An exposed β-strand poses two chemical problems for a binder. Its backbone amides and carbonyls need hydrogen-bond partners in register, and the side chains around it, some oily and some charged, need suitable neighbors once water is displaced. The site here, on an NT5C-type 5' nucleotidase from Thermoanaerobacterium, was such a strand with helices alongside it. Nothing was tested at the bench: all structures and effects on binding were computed.

Target sequence: MINIMYFSGKVKDLRKFTNILTNVKGKLICCDIDNTLADVNTQLKKAGYDISKYPNPVLDQDFWTSYEALQMFIKAQKIKNTCKILDVLEELGADIFFATSRDIKLKQLTRKWIDKQGIWNFHEIYFTVSKHILEADVYVEDDPEQISKLLSLGKPVLIPSWQYNQGFDNENAIYFNI

Starting minibinder, 73 residues: VEDEDYRFVFIRAPTREELEEAVEEVEEEAERRAERRRRRGEPPVIRIQFFTRGGNPFAIVIYPATEEDEEEE

Modelled complex:
């Protein structure tokens, strides 16, 4: 059976992205969950929250542990282009794992969500706010604070393009279209 | 210009022959897009790379994206 997948990215990042693809065999990929793998932003927008800027002070730690946030995690759909990129990276010989700053109480919900989305090509899920400690070779991340830290450490970051994470001008910052 | 989009196409097929046929179809579209760029005085960019992993052939094709592509994605 023939399988064809499409995703897109910016011309300015083309060389950087193709360099990742040619060098990823045997490498470790750390992929974030919220707004990188899981489209929580669409749920936030439906509920009337502003998703155009970072940070949004209404979306504090109390919000992300609330019943409202729980429903958004359950209802979120996978970000297809992230999944396509991960499939390509795995096919090229990379090992995928997920890392999330979600509260560890959400462990079972998160595992069930991943199963529901049909996502199986990964080794492990880590619950941590300090993703850089995981020592991956390449990161997939939307959060500007995390991106900034990872870039400062010289790590390549694949960035799902959201309005709030634009503007990183770095050899290791590689945007892709959601 | 630097904000222009490129489309990445990943193709996997059971055999090399089927892969080459599928790539040929994608390549025809890529060539049409490259010709439109050439007419605008812009460099055409088409990249095709073939791979084998565990006996499974696949290819990556890269060509300019259009607004229609973005709507499909």
């Amino acid at each position: 059976m023939i399988n064809i997948m499409y995703f897109s990215g910016k011309v300015k990042d083309l060389r950087k992205f193709t360099n990742i693809l040619t060098n990823v065999k045997g490498k470790l990929i750390c992929c974030d969950i919220d707004n990188t793998l899981a489209d929580v932003n669409t749920q936030l927008k439906k509920a009337g929250y502003d998703i155009s800027k970072y940070p949004n002070p209404v979306l504090d730690q109390d919000f992300w542990t609330s019943y409202e946030a729980l429903q958004m995690f359950i209802k979120a759909q996978k970000i297809k282009n992230t999944c396509k990129i991960l499939d390509v990276l795995e096919e090229l010989g990379a090992d995928i794992f997920f890392a999330t700053s979600r509260d560890i109480k959400l462990k079972q919900l998160t595992r069930k969500w991943i199963d529901k989305q049909g996502i199986w090509n990964f080794h492990e899920i880590y619950f941590t706010v300090s993703k850089h400690i995981l020592e991956a070779d390449v990161y997939v991340e939307d959060d500007p604070e995390q991106i900034s830290k990872l870039l400062s450490l010289g790590k390549p970051v694949l960035i799902p393009s959201w309005q709030y994470n634009q503007g990183f001008d770095n050899e290791n910052a590689i945007y892709f279209n959601i | 210009v630097e904000d222009e989009d490129y489309r990445f196409v990943f193709i996997r097929a059971p055999t090399r022959e089927e892969l080459e046929e599928a790539v040929e179809e994608v390549e025809e579209e890529a060539e049409r897009r490259a010709e439109r760029r050439r007419r605008r005085g812009e460099p055409p960019v088409i990249r095709i790379q073939f791979f084998t992993r565990g006996g499974n052939p696949f290819a990556i094709v890269i060509y300019p994206a259009t607004e229609e592509d973005e709507e499909e994605e």

The binder's first strand paired with the target's N-terminal strand, with binder Y6, F8, F10 and R12 making backbone hydrogen bonds to target G9, F7, M5 and N3, respectively. Each variant was made from the running best and compared with it. Below, residues belong to the binder unless identified as the target's.

The first edit, I60->V, shortened a third-strand residue that grazed target L21 and V88. Predicted binding was essentially unchanged, and the starting design stayed. Valine still brushed target L21, suggesting that the missing methyl group had contributed little.

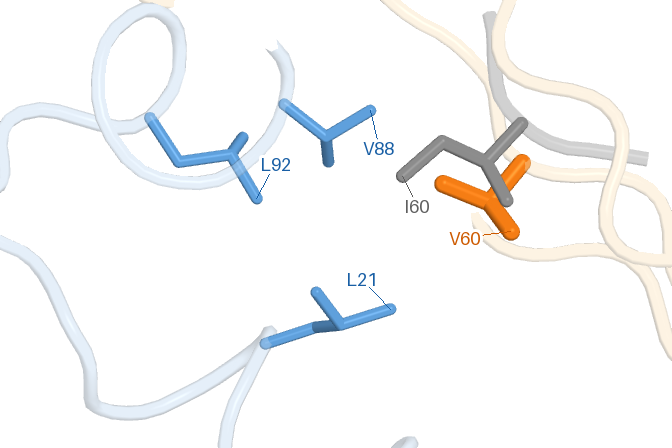
I60->V is shown near target L21, V88 and L92, with the old side chain gray, the new one orange and target residues blue. Here and below, any dashes link polar atoms that lie close in one sampled model; only those that persist from model to model count as bonds in the text.

In F8->D/F10->I/F58->P, three aromatic rings were replaced. F8 had rested against target F7, S8, L14 and F17, F10 against target M5, V88 and E91, and third-strand F58 against target E91 and L92. The variant was predicted to impair binding severely and was discarded. No reliable bound arrangement emerged. Burying a carboxylate among hydrophobic groups is costly, and proline lacks the amide hydrogen used in strand pairing, but the individual effects could not be separated.

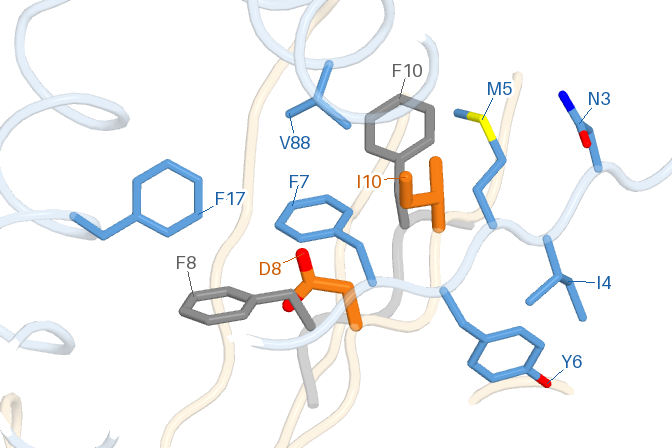
F8->D and F10->I are laid onto the earlier design's pose, beside target M5, F7, F17 and V88.

Y6->L/F8->Y/R12->L altered the pairing strand, where Y6 touched target V11, F8 lay among target F7, L14 and F17, and R12 formed a salt bridge with target E91. The combination was computed to be neutral and was not kept. All three backbone pairings survived. Y8 lost target F17 but hydrogen-bonded to the backbone of target K10, and while L12 gave up its salt bridge, D3 gained one with target K12. Gains and losses may have cancelled.

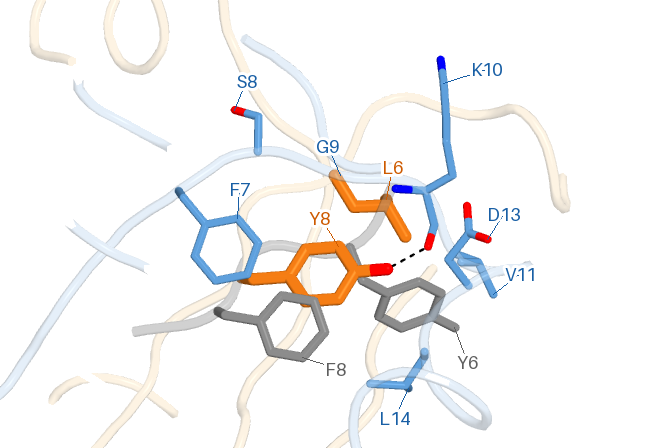
F8->Y and Y6->L appear with target F7, G9, K10, V11 and L14.

Next came Y6->H/I11->T/F51->Y. Y6 and I11 had leaned on target V11 and I4, respectively, while F51 in the second strand had no consistent partner. This set was computed to be highly unfavorable and was dropped. The binder could not be placed with confidence, so any explanation is tentative, but two more polar side chains may have weakened the hydrophobic cover over the paired strands.

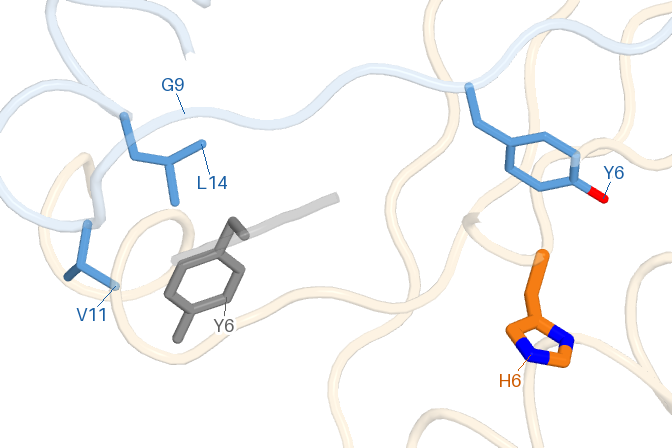
Y6->H is superimposed on the earlier design's pose, near target Y6, G9, V11 and L14.

V9->A trimmed a first-strand side chain that lay against target Y6. It was predicted to improve binding and entered the running best. Alanine still touched that tyrosine, and R53 picked up a contact with target G93. Valine usually suits a strand better than alanine does, so the smaller group perhaps fitted more comfortably beside the ring, although the contacts alone did not establish this.

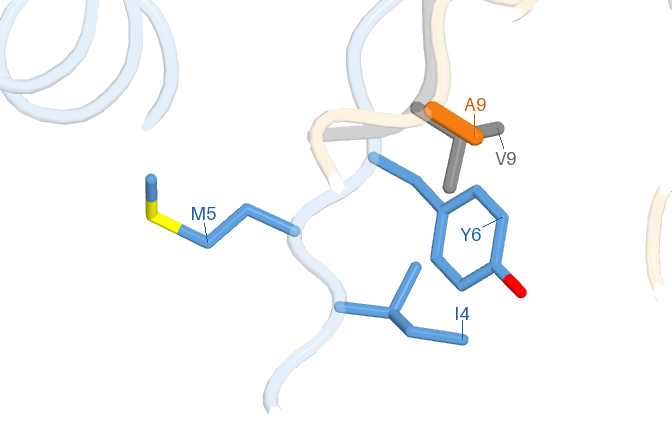
V9->A is shown beside target I4, M5 and Y6.

In the first helix, E18->D shortened an acidic residue that only skimmed target I2. The computed effect on binding was negligible, and E18 stayed. Aspartate made firmer contact with target I2, but a charged group against a hydrocarbon side chain probably offered little benefit.

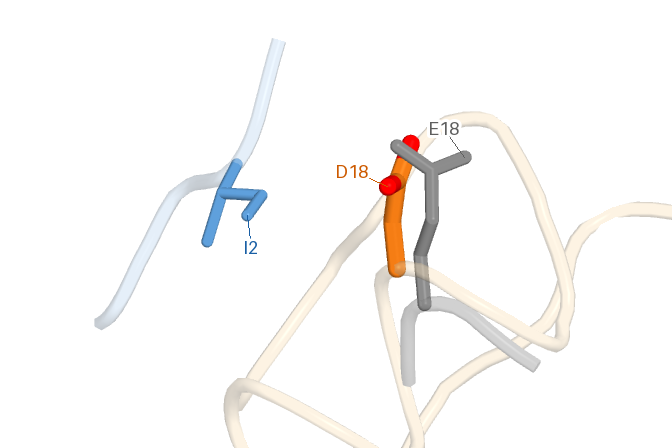
E18->D is shown next to target I2.

D3->N/F50->Y/F58->Y removed a charge and added two hydroxyls. D3, in the N-terminal loop, had lightly touched target K10, second-strand F50 had no lasting target contact, and F58 lay on target E91 and L92. A large improvement in binding was predicted, and all three edits were carried forward. Y58 kept the ring contacts and added a hydrogen bond to target E91, N3 made a backbone hydrogen bond with target K10, and Y50 stayed out of contact. F10 also reached target L92, though E4 lost its backbone bond to target V11. The new hydrogen bonds plausibly helped, but no edit was tested alone.

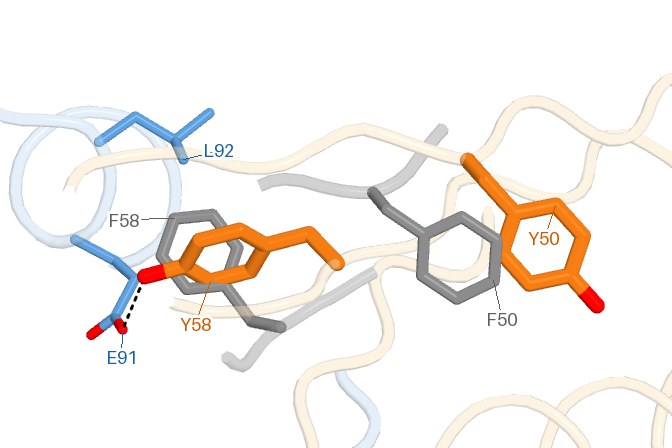
F58->Y and F50->Y are drawn with target E91 and L92.

D5->Q/Y6->N/A9->L returned to the first strand. D5 had a salt bridge with target K10 and a hydrogen bond to target N177, Y6 touched target V11, and A9 touched target Y6. The variant was computed to be strongly unfavorable and was set aside. Q5 lost the salt bridge, N6 kept its backbone pairing but left target V11, and L9 met target I4 instead of the tyrosine. Lost side-chain contacts, added bulk at position 9, or both could have been responsible.

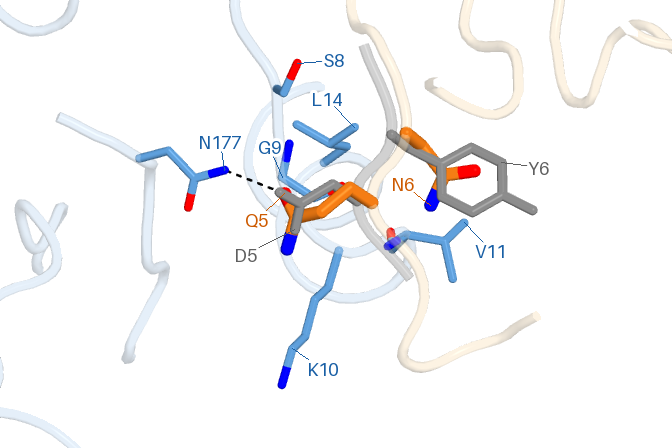
Y6->N and D5->Q appear among target G9, K10, V11 and N177.

P14->D replaced a loop proline, just past the first strand, that rested on target M1. The edit was predicted to impair binding greatly, so proline remained. Yet D14 and E18 both gained hydrogen bonds to the backbone of target M1. Elsewhere, N3 lost its bond to target K10 and R12 its close packing with target E91. Those losses may have mattered, but the local contacts did not explain the decline.

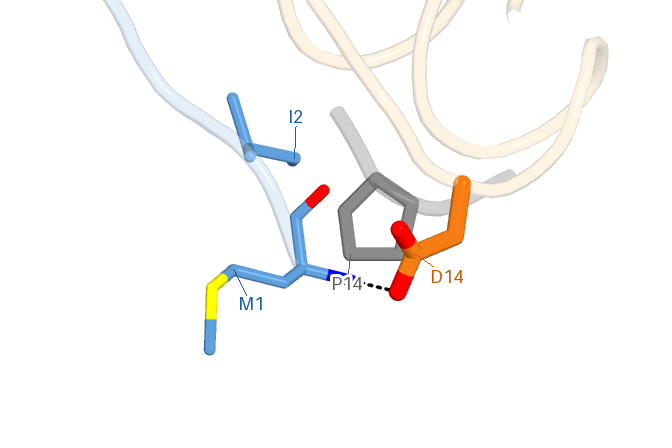
P14->D is shown with target M1 and I2.

In A9->Q/Y58->V/I60->P, the outgoing residues were A9 against target Y6, Y58 against target E91 and L92, and I60 at the fringe of target T18 and L21. Binding was predicted to be badly impaired, and the running best stood. The calculation gave no dependable complex. Valine cannot supply tyrosine's hydrogen bond, proline may have distorted the third strand, and glutamine may have crowded position 9.

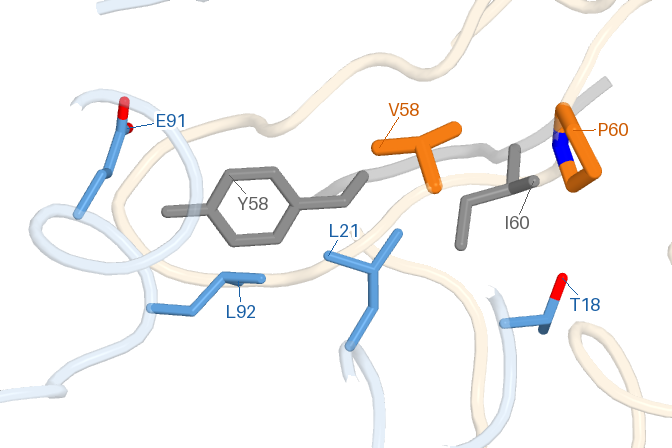
Y58->V and I60->P are laid onto the earlier design's pose, with target T18, L21, E91 and L92.

F51->I/R53->E/I62->L changed two second-strand residues that by now touched target L92, plus a third-strand residue on target L14. Together they were computed to be very unfavorable, and the variant was rejected. All three positions kept those partners, while I51 added target T22 and E53 formed a salt bridge with target K25. R12 lost its packing with target E91, but the contacts offered no clear explanation. An extra salt bridge need not pay for the water it displaces.

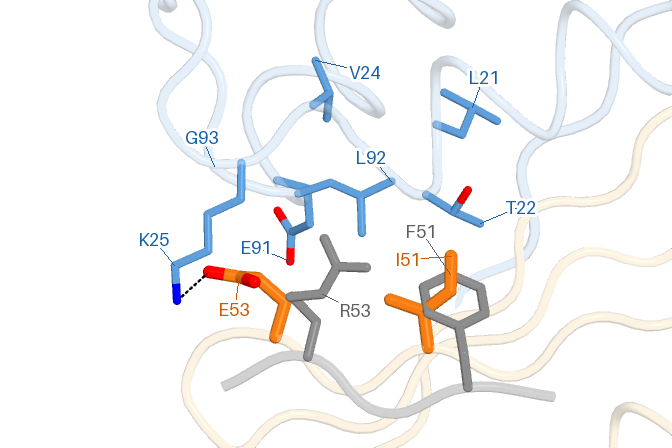
R53->E and F51->I are shown near target T22, K25 and L92.

F8->M/I62->L/E70->A involved the ring lying among target F7, L14, F17 and L21, the isoleucine on target L14, and a second-helix glutamate with no regular target partner. This variant was computed to be favorable and became the running best. M8 kept the ring's partners and added target T18, L62 reached target R15 as well as L14, and A70 remained uninvolved. The N-terminal loop gained hydrogen bonds to target V11 and K12, while F10 and R12 packed less against target E91. Flexible methionine may have followed the helix surface better than a rigid ring, though its share of the gain was not isolated.

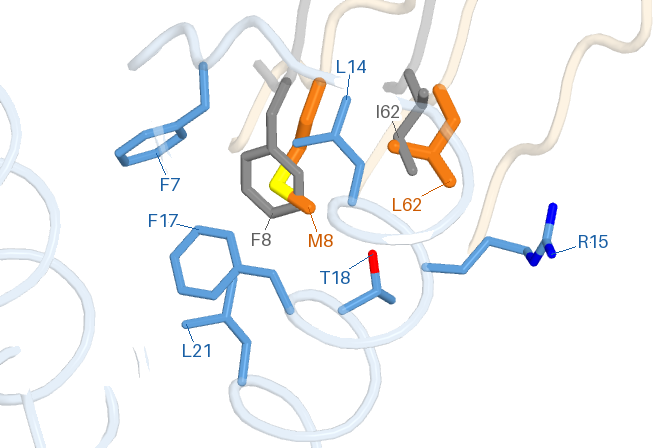
F8->M and I62->L appear with target F7, L14, R15, F17, T18 and L21.

L62->T put a small polar residue where leucine had touched target L14 and R15. It was predicted to impair binding sharply, and leucine was retained. Threonine reached only target L14, and M8 lost contact with target L14 and T18. Leucine therefore seemed both to cover the target helix and to support the methionine against it.

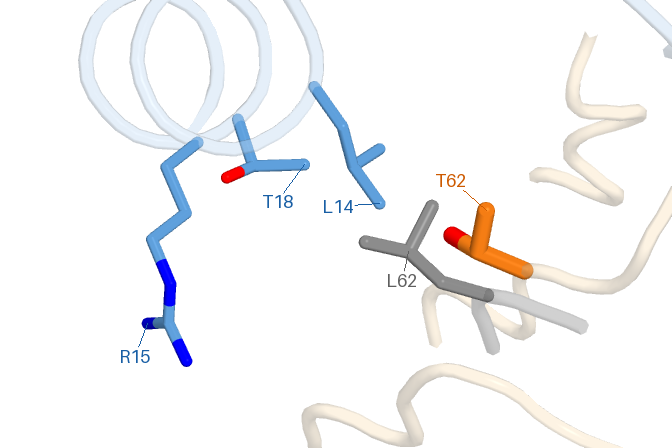
L62->T is shown beside target L14, R15 and T18.

E2->D/A9->V/F51->L edited three separate spots. Loop residue E2 had touched target K12 and bonded to its backbone, A9 lay on target Y6, and F51 covered target T22 and L92. The result was computed to be markedly unfavorable, and none of the edits was adopted. D2 lost the backbone bond, L51 only grazed its partners, and V9 still met the tyrosine. The outcome agreed with the earlier preference for alanine at position 9, but either of the other edits could also have contributed.

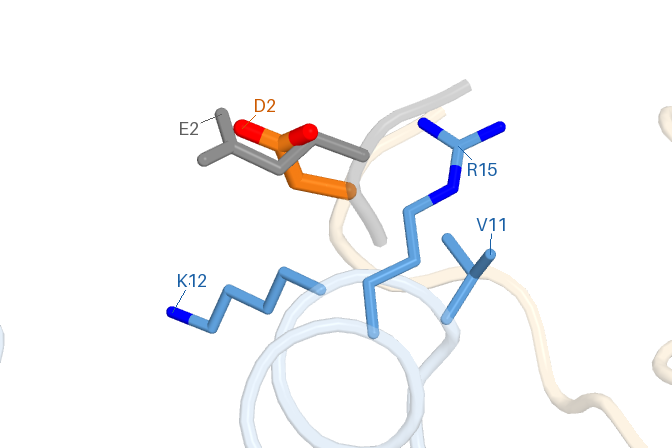
E2->D is drawn with target V11, K12 and R15.

I60->A cut back a side chain that had by now settled against target T18 and L21. The edit was predicted to impair binding and was not kept. Alanine retained only a glancing contact with target T18, although F10 now reached target L21. Since valine had been tolerated in the starting design, this position probably needed some hydrophobic bulk more than isoleucine's exact shape.

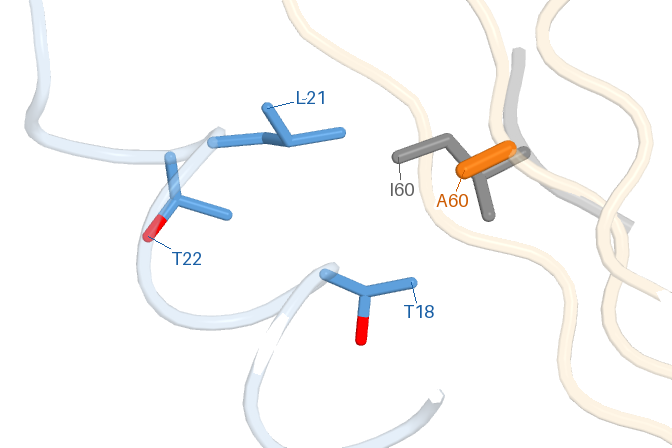
I60->A appears near target T18, L21 and T22.

In E4->Q/D5->P/P14->D, the old residues had supplied a backbone bond to target V11, a salt bridge with target K10 and packing against target M1, respectively. Predicted binding hardly moved, leaving the running best in place. Q4 kept the backbone bond, P5 lost the salt bridge, and D14 hydrogen-bonded to target M1. The salt bridge thus appeared dispensable in this combination.

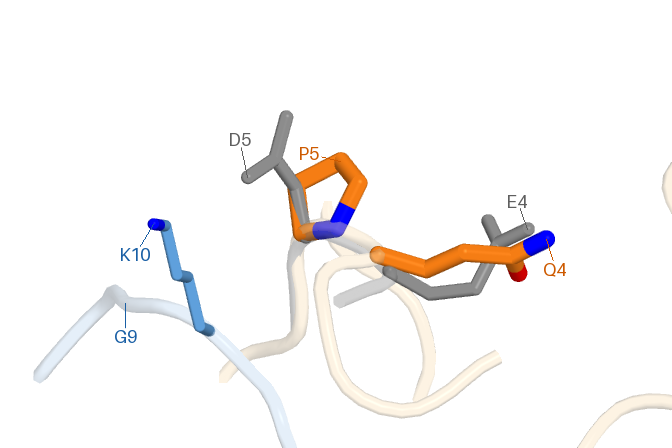
E4->Q and D5->P are shown with target G9 and K10.

P14->D was then made alone, again removing the proline that lay on target M1. This time it was computed to be neutral, and P14 stayed. D14 and E18 bonded to the backbone of target M1 as before, but no contacts were lost elsewhere. The contrast with the earlier single edit suggested that its cost depended on the rest of the binder.

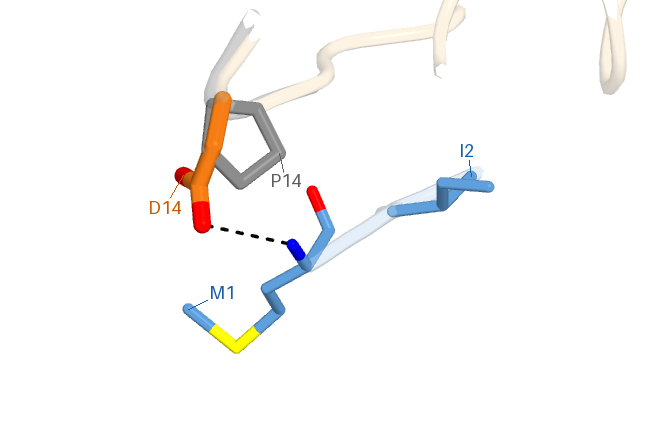
P14->D is drawn beside target M1 and I2.

R53->V shortened a residue that lay along target K25 and L92 and hydrogen-bonded to the backbone of target T22. The change was computed to be unfavorable, so arginine was kept. Valine preserved both packing contacts but lost the hydrogen bond, and more distant contacts, including that of M8 with target L14, also slipped. Arginine's long reach and donor groups probably helped seat this edge of the binder.

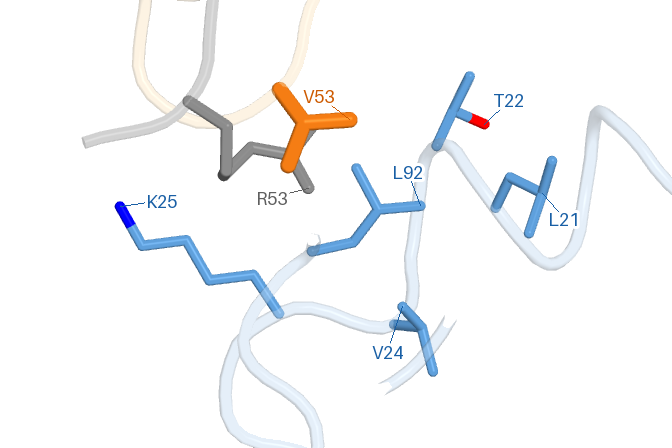
R53->V is shown near target T22, K25 and L92.

The best design overall carried V9->A, D3->N/F50->Y/F58->Y and F8->M/I62->L/E70->A. Together these edits were predicted to improve binding greatly over the start, and the interface was modelled with confidence.

Final sequence: VENEDYRMAFIRAPTREELEEAVEEVEEEAERRAERRRRRGEPPVIRIQYFTRGGNPYAIVLYPATEEDAEEE

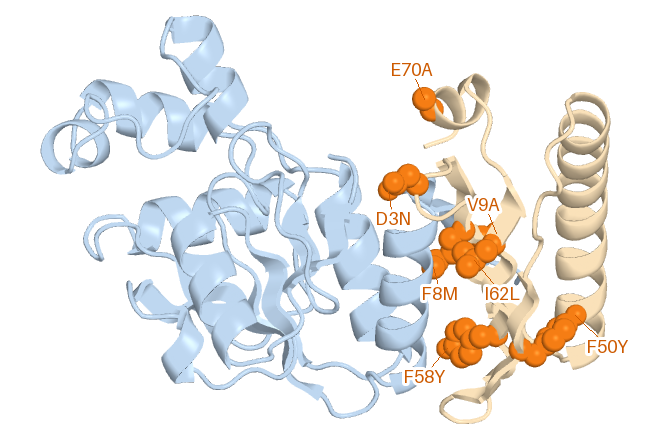
The whole final complex is shown with the target pale blue, the binder pale orange and the side chains that differ from the start as orange spheres.

The predictions favored a binder that paired its backbone with the target strand through positions 6, 8, 10 and 12 and covered the adjacent helices with mostly hydrophobic side chains. Single edits supported a small alanine at 9 against target Y6, an aliphatic group larger than alanine at 60, leucine over threonine at 62 against target L14 and R15, and arginine over valine at 53 near target T22. Combined edits pointed, less directly, to methionine at 8, a tyrosine at 58 able to hydrogen-bond with target E91, and asparagine at 3. The best design also retained aromatic rings at 6, 10 and 51.

The predictions argued against shrinking positions 53, 60 and 62 too far. They also disfavored combinations that put a charge at 8, small polar residues at 6 or 11, more bulk at 9, or proline in the third strand. Extra hydrogen bonds and salt bridges at the rim were an unreliable route to better predicted binding, so the safer course was to preserve the strand pairing and the hydrophobic packing beside it.